# Side-chain replacements in a minibinder against CheW

An isoleucine on a strand of CheW offered a binder both a backbone to pair with and a hydrophobic side chain to lean against. Around it lay more nonpolar residues, bordered by arginines and glutamates. CheW, the target here, is a bacterial chemotaxis protein that couples chemoreceptors to the kinase CheA.

Target sequence: MSEALLEHAEATGKSSKINASLAGKYLTFCLGQEYYGIAVLKIREIIRLLEITPVPQMPDFIRGVINLRGKIIPVIDLRMRFHLAKADTNERTCIVVVQVELPNGDKTQMGMVVDAVEEVINIALTDMEETPNFGAKLQSHYILGMAKIKGKVKTLLDIDKVVGADALAEVAAATA

Starting binder, 78 residues: NPPSPFLFELDEDGRMEIPGKPGDPNYEMVKAFADYVGLSIDDLEVLYDPEDDEPYYIFPESVTFRAFQKFLDEYENQ

Backbone model:
Amino acid sequence: MSEALLEHAEATGKSSKINASLAGKYLTFCLGQEYYGIAVLKIREIIRLLEITPVPQMPDFIRGVINLRGKIIPVIDLRMRFHLAKADTNERTCIVVVQVELPNGDKTQMGMVVDAVEEVINIALTDMEETPNFGAKLQSHYILGMAKIKGKVKTLLDIDKVVGADALAEVAAATA
Amino acid sequence: NPPSPFLFELDEDGRMEIPGKPGDPNYEMVKAFADYVGLSIDDLEVLYDPEDDEPYYIFPESVTFRAFQKFLDEYENQ
Repeated sequence: MSEALLEHAEATGKSSKINASLAGKYLTFCLGQEYYGIAVLKIREIIRLLEITPVPQMPDFIRGVINLRGKIIPVIDLRMRFHLAKADTNERTCIVVVQVELPNGDKTQMGMVVDAVEEVINIALTDMEETPNFGAKLQSHYILGMAKIKGKVKTLLDIDKVVGADALAEVAAATA
Repeated sequence: NPPSPFLFELDEDGRMEIPGKPGDPNYEMVKAFADYVGLSIDDLEVLYDPEDDEPYYIFPESVTFRAFQKFLDEYENQ
């Protein structure tokens, strides 16, 4: 696979090629007044907000599960995950379904509730901003970078790291 | 099982892919959305799901998600 070739390049230099891989197409969305982006290649589908079945004994940012064409997938409350203010849903509220790659190479789906999907945009390396040093390592952990588009800063997320494999595995075990 | 609230998929280029098997209410919705954005469903690129042969209509990048959401609000709420 081409990943093995990229791994060799990383071994011979600094882990610098995040910059090259960050350019590309992103779906942008908002949570309140904050803007975020996720690589289009991670996105499977956009669906309406529908009733989410709570699952007990989960982290608070796991809103529960939905049944999507016979598959039970976990749904994440990104406002809770990012410690943003709680807000009511609206007509624009929807669920973005993404494919997440786990550390063992397996892939799984999860839904994310967002206030509104914005657009697909091309983000060039010249749009990238230097990421400020955050006070909390956990927030830096799942941030790929920040881009400024038409005066708005958008936080680009590493969706594989937002939730963590352990939380996703707990939901799968609890709903099996 | 309640009906799926499916809206659309995205291709690698970020274009909306919307299923609409002829004879299905979704086909009529896709046709209406094409008209809403000044296109004809007959001019759209179509890809077929290899497992069930369901057609997916591909909308160009100039057709925005905001336009689709606004259309759906009007279409479904009269």

All structures and binding outcomes described here are computational predictions, and none came from an assay.

In the starting model, the binder's first strand ran alongside that isoleucine, target Ile46, and paired with it through the backbones of binder Leu7 and Phe8. The binder's second helix lay against target Leu27, Arg92, Val117 and Val120. Each variant below made one replacement in the best design so far, called the incumbent, and was ranked against it.

## Phe65 to Ile

Phe65, in the binder's second helix, rested on target Leu27, Val117 and Val120. With isoleucine there, the variant was predicted to bind far more strongly than the starting design, and it became the incumbent.

Ile65 packed against target Glu119 and made a backbone hydrogen bond to it. Binder Arg66 also gained a backbone bond to Glu119, and binder Leu10 reached target Val120. The aromatic ring may have been too bulky, with the smaller side chain letting both helix and strand settle against the target.

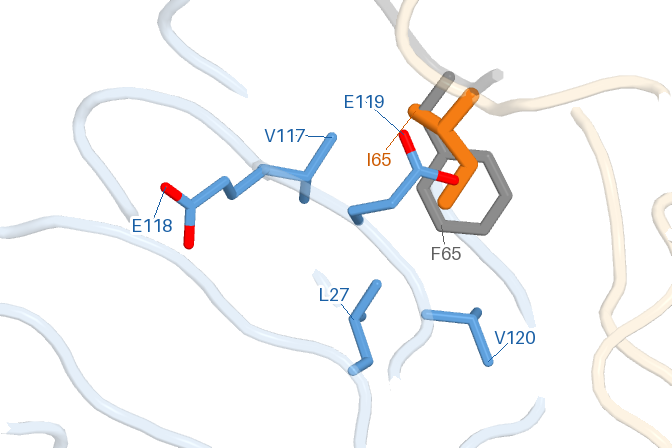
Phe65 to Ile, with the old side chain in gray, the new one in orange, and target Leu27, Val117, Glu118, Glu119 and Val120 in blue. Here and below, any dashes link polar atoms that lie close in one sampled model; only those that persist from model to model count as bonds in the text.

## Phe8 to Val

In the binder's first strand, Phe8 met target Ile46 through both backbone pairing and packing. Replacing it with valine weakened predicted affinity, and the incumbent stayed.

Val8 kept those contacts, and binder Ile65 gained target Val117. However, binder Leu10 lost target Ile46 and Val120, and binder Thr64 lost target Glu119. Valine generally suits strands, but the larger ring probably helped hold the surrounding residues in position.

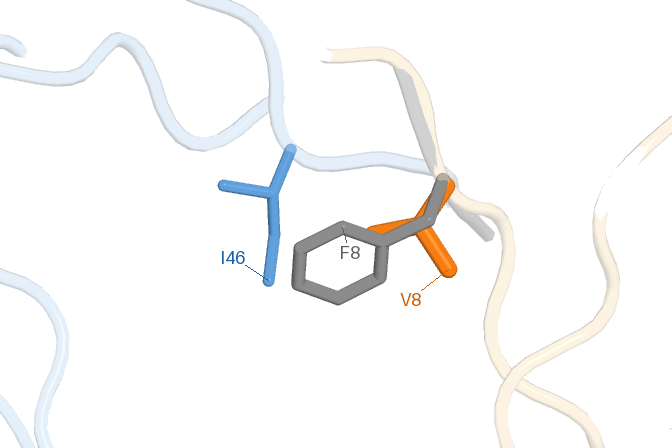
Phe8 to Val, beside target Ile46.

## Leu10 to Ile

Further along the strand, binder Leu10 sat among target Leu27, Ile43, Ile46 and Val120. The isoleucine variant underperformed the incumbent in the predictions and was set aside.

Ile10 touched much the same cluster, trading target Ile43 for Val40. Since the two side chains are isomers, shape is the likely cause: a branch nearer the backbone may have fitted this hydrophobic patch less well.

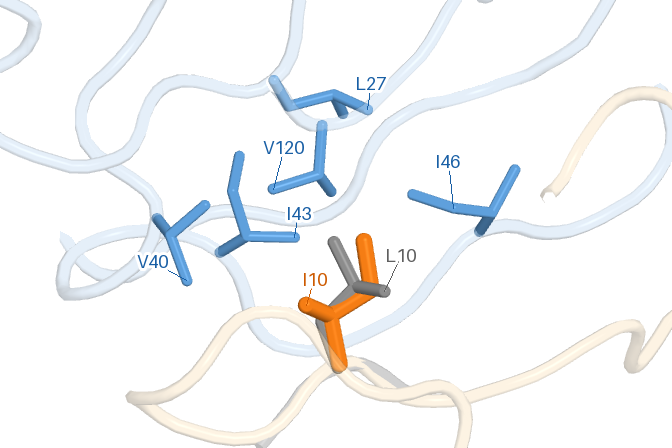
Leu10 to Ile, among target Leu27, Val40, Ile43, Ile46 and Val120.

## Arg66 to Met

Arg66, in the binder's second helix, made a backbone hydrogen bond to target Glu119. Introduced here, methionine was roughly neutral for modelled binding and was not kept.

Met66 made the same bond. A main-chain contact can survive a change of side chain, which may be why removing the positive charge mattered little.

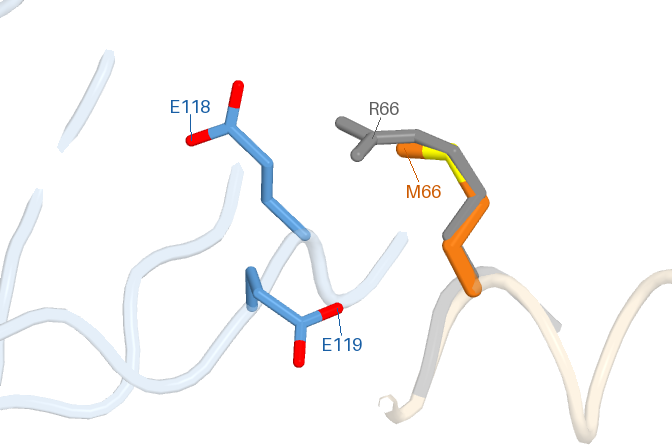
Arg66 to Met, near target Glu118 and Glu119.

## Pro5 to Asp

Pro5, in the loop before the binder's first strand, leaned on target Leu50. Aspartate made the computed interaction neither clearly stronger nor weaker, so proline remained.

Asp5 still touched Leu50 and formed a hydrogen bond between its backbone and that of target Arg48. Proline had made this bond in the starting model, so it was no special property of aspartate.

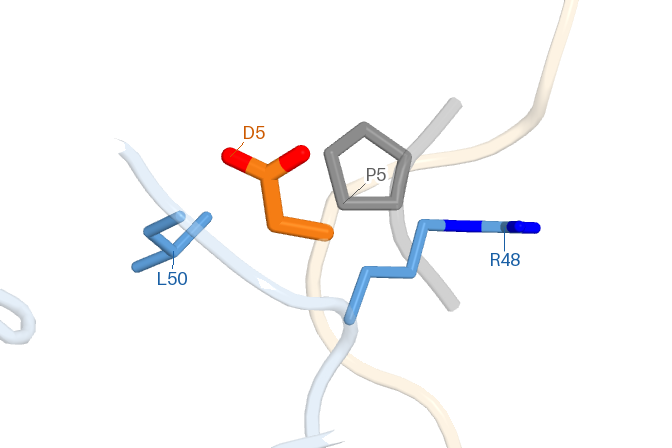
Pro5 to Asp, with target Arg48 and Leu50.

## Gln69 to Trp

From the second helix, binder Gln69 only grazed target Arg92 and Val117. The tryptophan variant was predicted to bind about as strongly as the incumbent, which held its place.

Trp69 lay against Arg92 and hydrogen-bonded to the backbone of Val117, which binder Ile65 now also touched. The contacts do not explain why this fuller interface brought no gain.

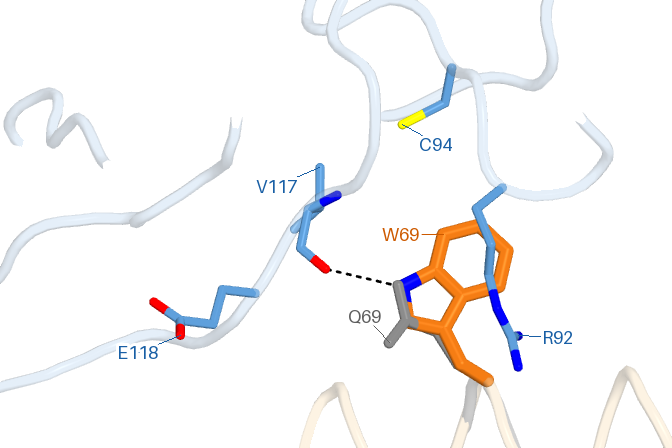
Gln69 to Trp, with target Arg92, Cys94, Val117 and Glu118.

## Leu7 to Phe

Leu7, in the binder's first strand, lay across target Ile46 and Ile47. Phenylalanine left predicted affinity essentially as it was and was not carried forward.

Phe7 covered the same isoleucines and showed the backbone pairing with Ile46 that leucine had in the starting model. Either hydrophobic side chain seemed adequate for this surface.

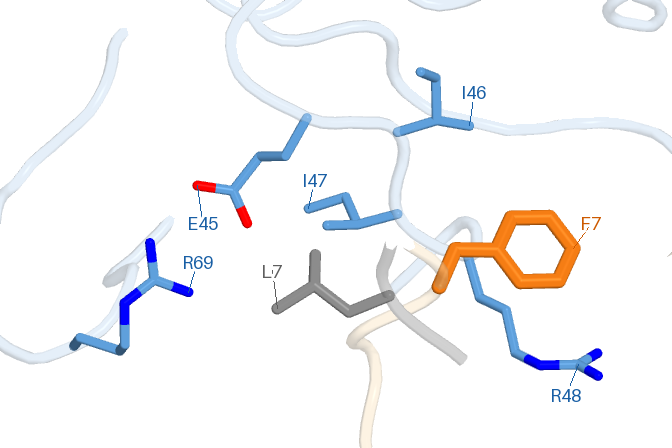
Leu7 to Phe, with target Glu45, Ile46, Ile47, Arg48 and Arg69.

## Leu10 to Tyr

Tyrosine next took the place of binder Leu10, the strand residue nestled against target Leu27, Ile43, Ile46 and Val120. In predicted binding this variant fell far below the incumbent, and it was dropped.

The complex could not be modelled reliably, so no new contacts could be assigned. A plausible reading is that a site sensitive even to isoleucine had no room for a large ring tipped with a polar hydroxyl.

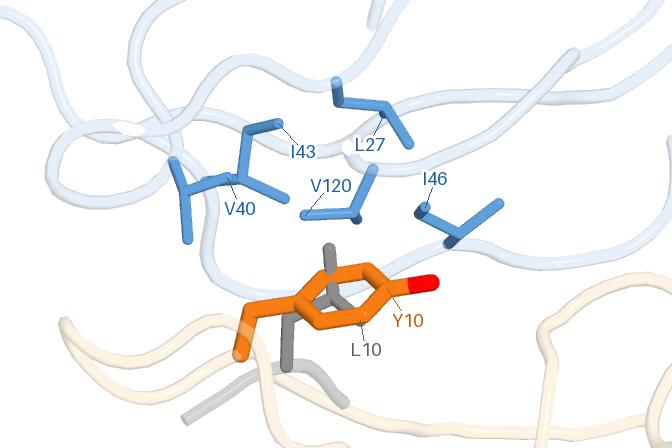
Leu10 to Tyr, with target Leu27, Val40, Ile43, Ile46 and Val120.

## Phe8 to Ile

Binder Phe8, which paired with and rested on target Ile46, was changed to isoleucine. The replacement was a setback for computed binding, and phenylalanine stayed.

Ile8 preserved the local contacts, but binder Leu10 lost Ile46, and binder Ile65 shifted its packing from target Glu119 to Val117. As with valine, a smaller, branched residue appeared to disturb packing beyond its own position.

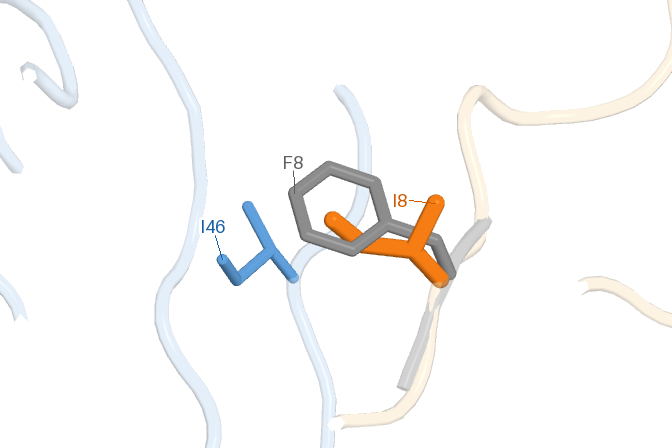
Phe8 to Ile, beside target Ile46.

## Ser62 to Lys

Ser62 occupied a binder loop and had no consistent contact with CheW. Relative to the incumbent, lysine left the modelled interaction about equally strong, so serine was retained.

Lys62 found no lasting partner either, and its charge presumably pointed into solvent.

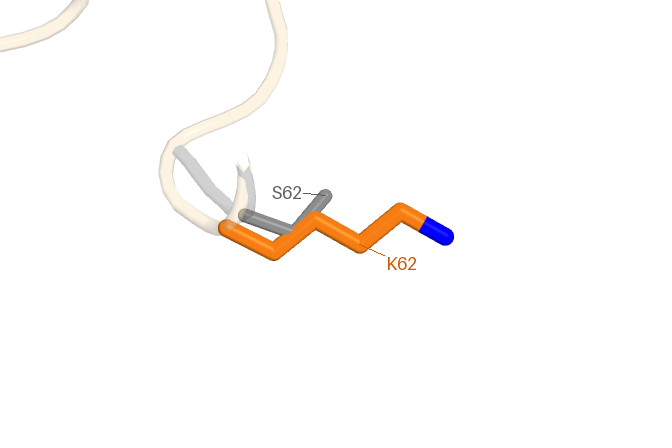
Ser62 to Lys, with no target residue near enough to be drawn.

## Pro5 to Glu

Binder Pro5, the loop residue touching target Leu50, was replaced with glutamate. The variant was expected to bind about as well as the incumbent and was not adopted.

Like aspartate, Glu5 kept Leu50 and bonded backbone to backbone with target Arg48. Neither acid formed a salt bridge with that arginine, which may explain why negative charge added nothing here.

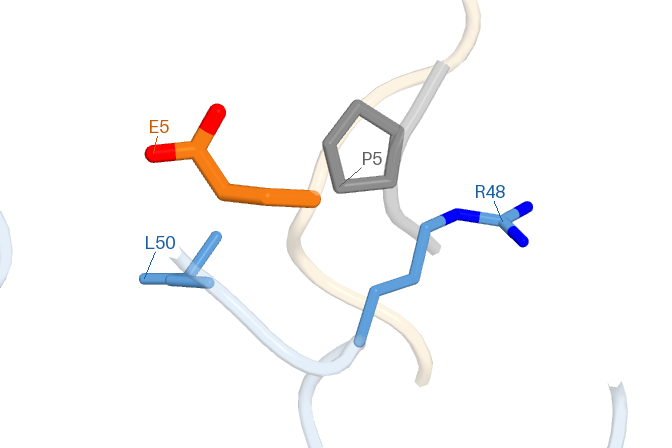
Pro5 to Glu, with target Arg48 and Leu50.

## Gln69 to Val

Valine replaced binder Gln69, the helix residue in light contact with target Arg92 and Val117. Predicted affinity was about unchanged, and the incumbent stood.

Val69 packed against Arg92. With glutamine, tryptophan and valine all ranking alike, this position seemed to make few demands on size or polarity.

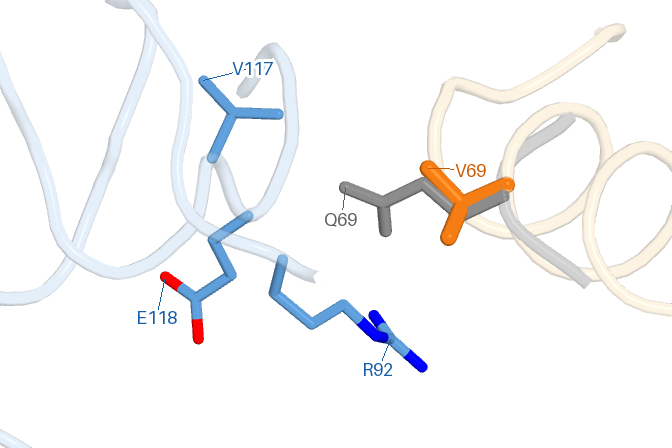
Gln69 to Val, with target Arg92, Val117 and Glu118.

## Asp73 to Glu

Asp73, in the binder's second helix, formed a salt bridge with target Arg92 but sat close to the like charge of target Glu91. The glutamate variant roughly matched the incumbent in predicted binding, so aspartate stayed.

Glu73 kept the bridge without the close approach to Glu91. That repulsion may have been mild to begin with, or its relief was offset by the cost of ordering a longer side chain.

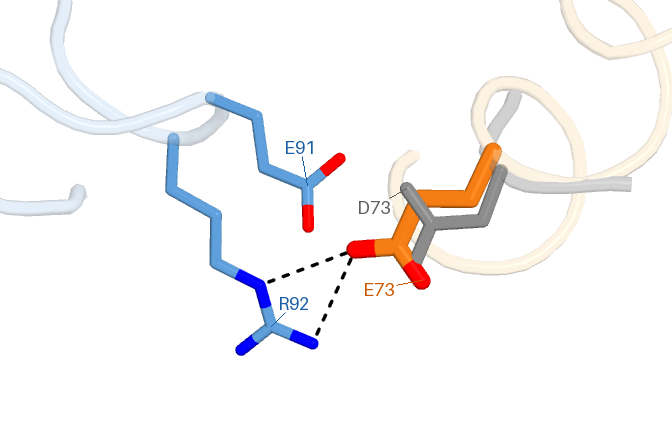
Asp73 to Glu, with target Glu91 and Arg92.

## Asp11 to Glu

Asp11, in the binder's first strand, just brushed target Val40. Lengthening it to glutamate was a neutral change for computed binding and was not kept.

Glu11 touched Val40 just as lightly. Binder Leu10 picked up packing against that valine, apparently too small an addition to matter.

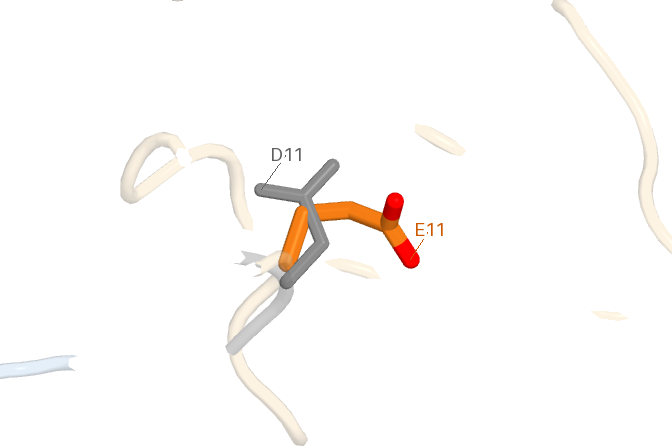
Asp11 to Glu, with no target residue close enough to appear.

## Phe6 to Thr

Phe6, in the loop just before the binder's first strand, made only glancing contact with target Ile46 and Ile47. Threonine made the predicted interaction stronger, and this variant became the incumbent, carrying Ile65 with it.

Thr6 hydrogen-bonded to target Glu45 and Arg69. Elsewhere, binder Leu10 gained target Val40, while binder Asp13 lost a backbone bond to target Lys25. A hydroxyl can both donate and accept hydrogen bonds, so it probably suited these oppositely charged neighbors better than a loosely placed ring.

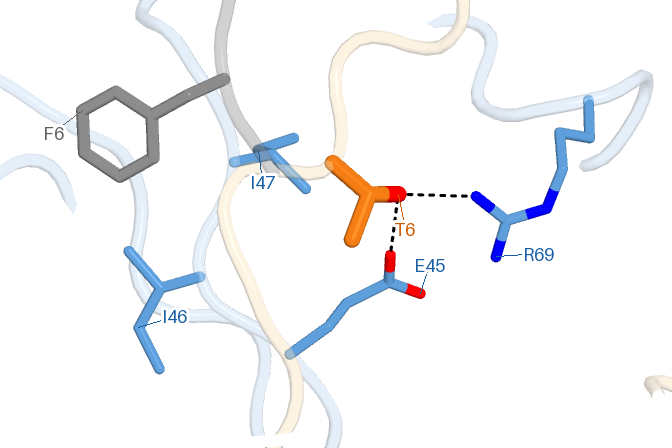
Phe6 to Thr, with the old binder overlaid on the new pose beside target Glu45, Ile46, Ile47 and Arg69.

## Pro3 to Tyr

Pro3, in the binder's N-terminal loop, had no stable contact with the target. The tyrosine variant was predicted to bind more strongly than the incumbent and succeeded it, retaining Thr6 and Ile65.

Tyr3 itself only skimmed target Arg48, but binder Ser4 gained a backbone hydrogen bond to that arginine, and binder Pro5 settled on target Leu68. The benefit may have come from a rearranged loop, although losing proline and gaining tyrosine could not be separated as causes.

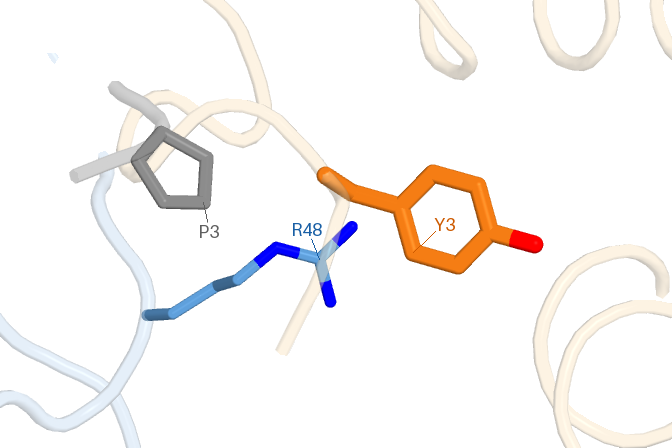
Pro3 to Tyr, with the old binder overlaid on the new pose beside target Arg48.

## Thr6 to Arg

Binder Thr6, the loop residue hydrogen-bonded to target Glu45 and Arg69, was changed to arginine. The variant trailed the incumbent in computed binding, so threonine stayed.

Arg6 packed against target Glu45, Ile47 and Arg69, but lost the hydrogen bonds and brought its positive charge close to Arg69. Binder Pro5 also lost target Leu68. These costs seemingly outweighed a new salt bridge from binder Asp52 to Arg69 and renewed contacts of binder Thr64 and Ile65 with target Glu119.

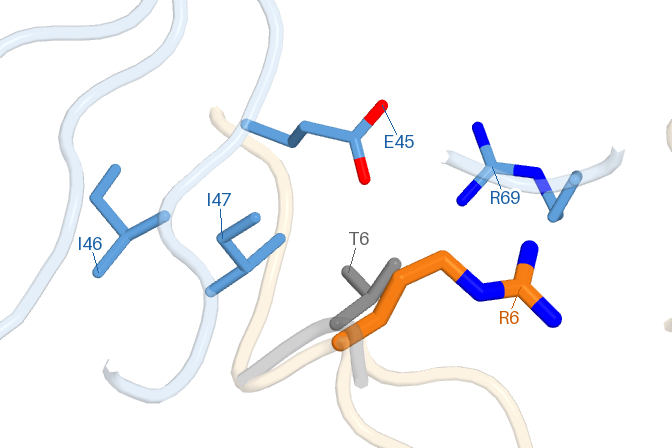
Thr6 to Arg, with target Glu45, Ile46, Ile47 and Arg69.

## Glu12 to Asp

Glu12, in the loop after the binder's first strand, made faint contact with target Lys25, Val40 and Leu41. Aspartate was about neutral for predicted binding, and the incumbent remained.

Asp12 rested on Leu41, while target Glu119 gained packing from binder Thr64 and backbone hydrogen bonds from binder Ile65 and Arg66. Why these additions left the ranking unmoved was not evident from the contacts.

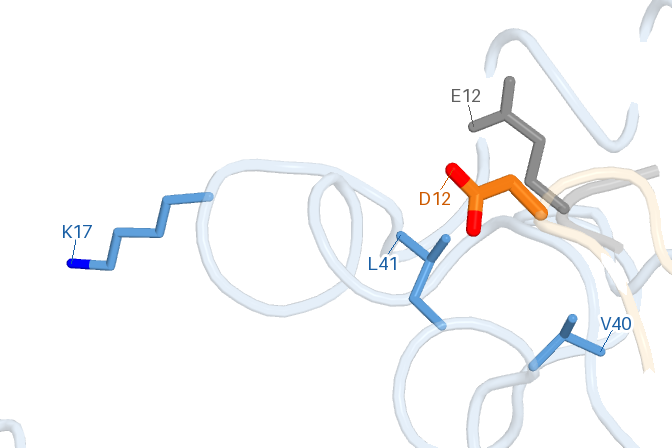
Glu12 to Asp, with target Lys17, Val40 and Leu41.

## The resulting design

The best design combined Pro3 to Tyr, Phe6 to Thr and Phe65 to Ile. It ranked far above the start in predicted binding, and its interface was modelled with confidence.

Final sequence: NPYSPTLFELDEDGRMEIPGKPGDPNYEMVKAFADYVGLSIDDLEVLYDPEDDEPYYIFPESVTIRAFQKFLDEYENQ

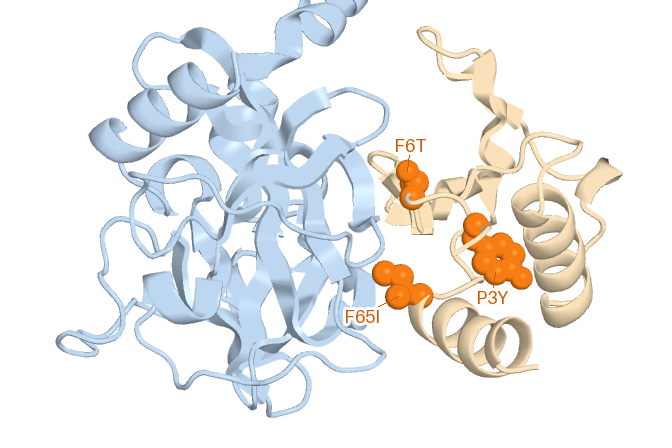
The whole final complex, with CheW in pale blue, the binder in pale orange and the side chains that differ from the start as orange spheres.

## What CheW wants from a binder

The predictions favored a binder strand paired with target Ile46 through positions 7 and 8. Binder position 7 accepted leucine or phenylalanine, whereas position 8 preferred phenylalanine to the smaller valine and isoleucine. Position 10 did best with leucine, set against target Leu27, Val40, Ile46 and Val120; isoleucine was worse there and tyrosine far worse.

On the binder's second helix, the models strongly favored isoleucine over phenylalanine at position 65, beside target Glu119. In the N-terminal loop they favored tyrosine over proline at position 3, and the small, polar threonine at position 6, bonded to target Glu45 and Arg69. Both phenylalanine and arginine fared worse in that spot.

Salt bridges from binder Glu61, Asp73 and Glu76 to target Lys25, Arg92 and Arg48, respectively, completed the modelled interface, though no replacement removed those charges to test their worth. Binder positions 5, 11, 12, 62, 66, 69 and 73 tolerated what was tried without gaining from it. The predictions argued chiefly against shrinking position 8, adding aromatic bulk at 10 or 65, and placing a positive charge at position 6, next to target Arg69.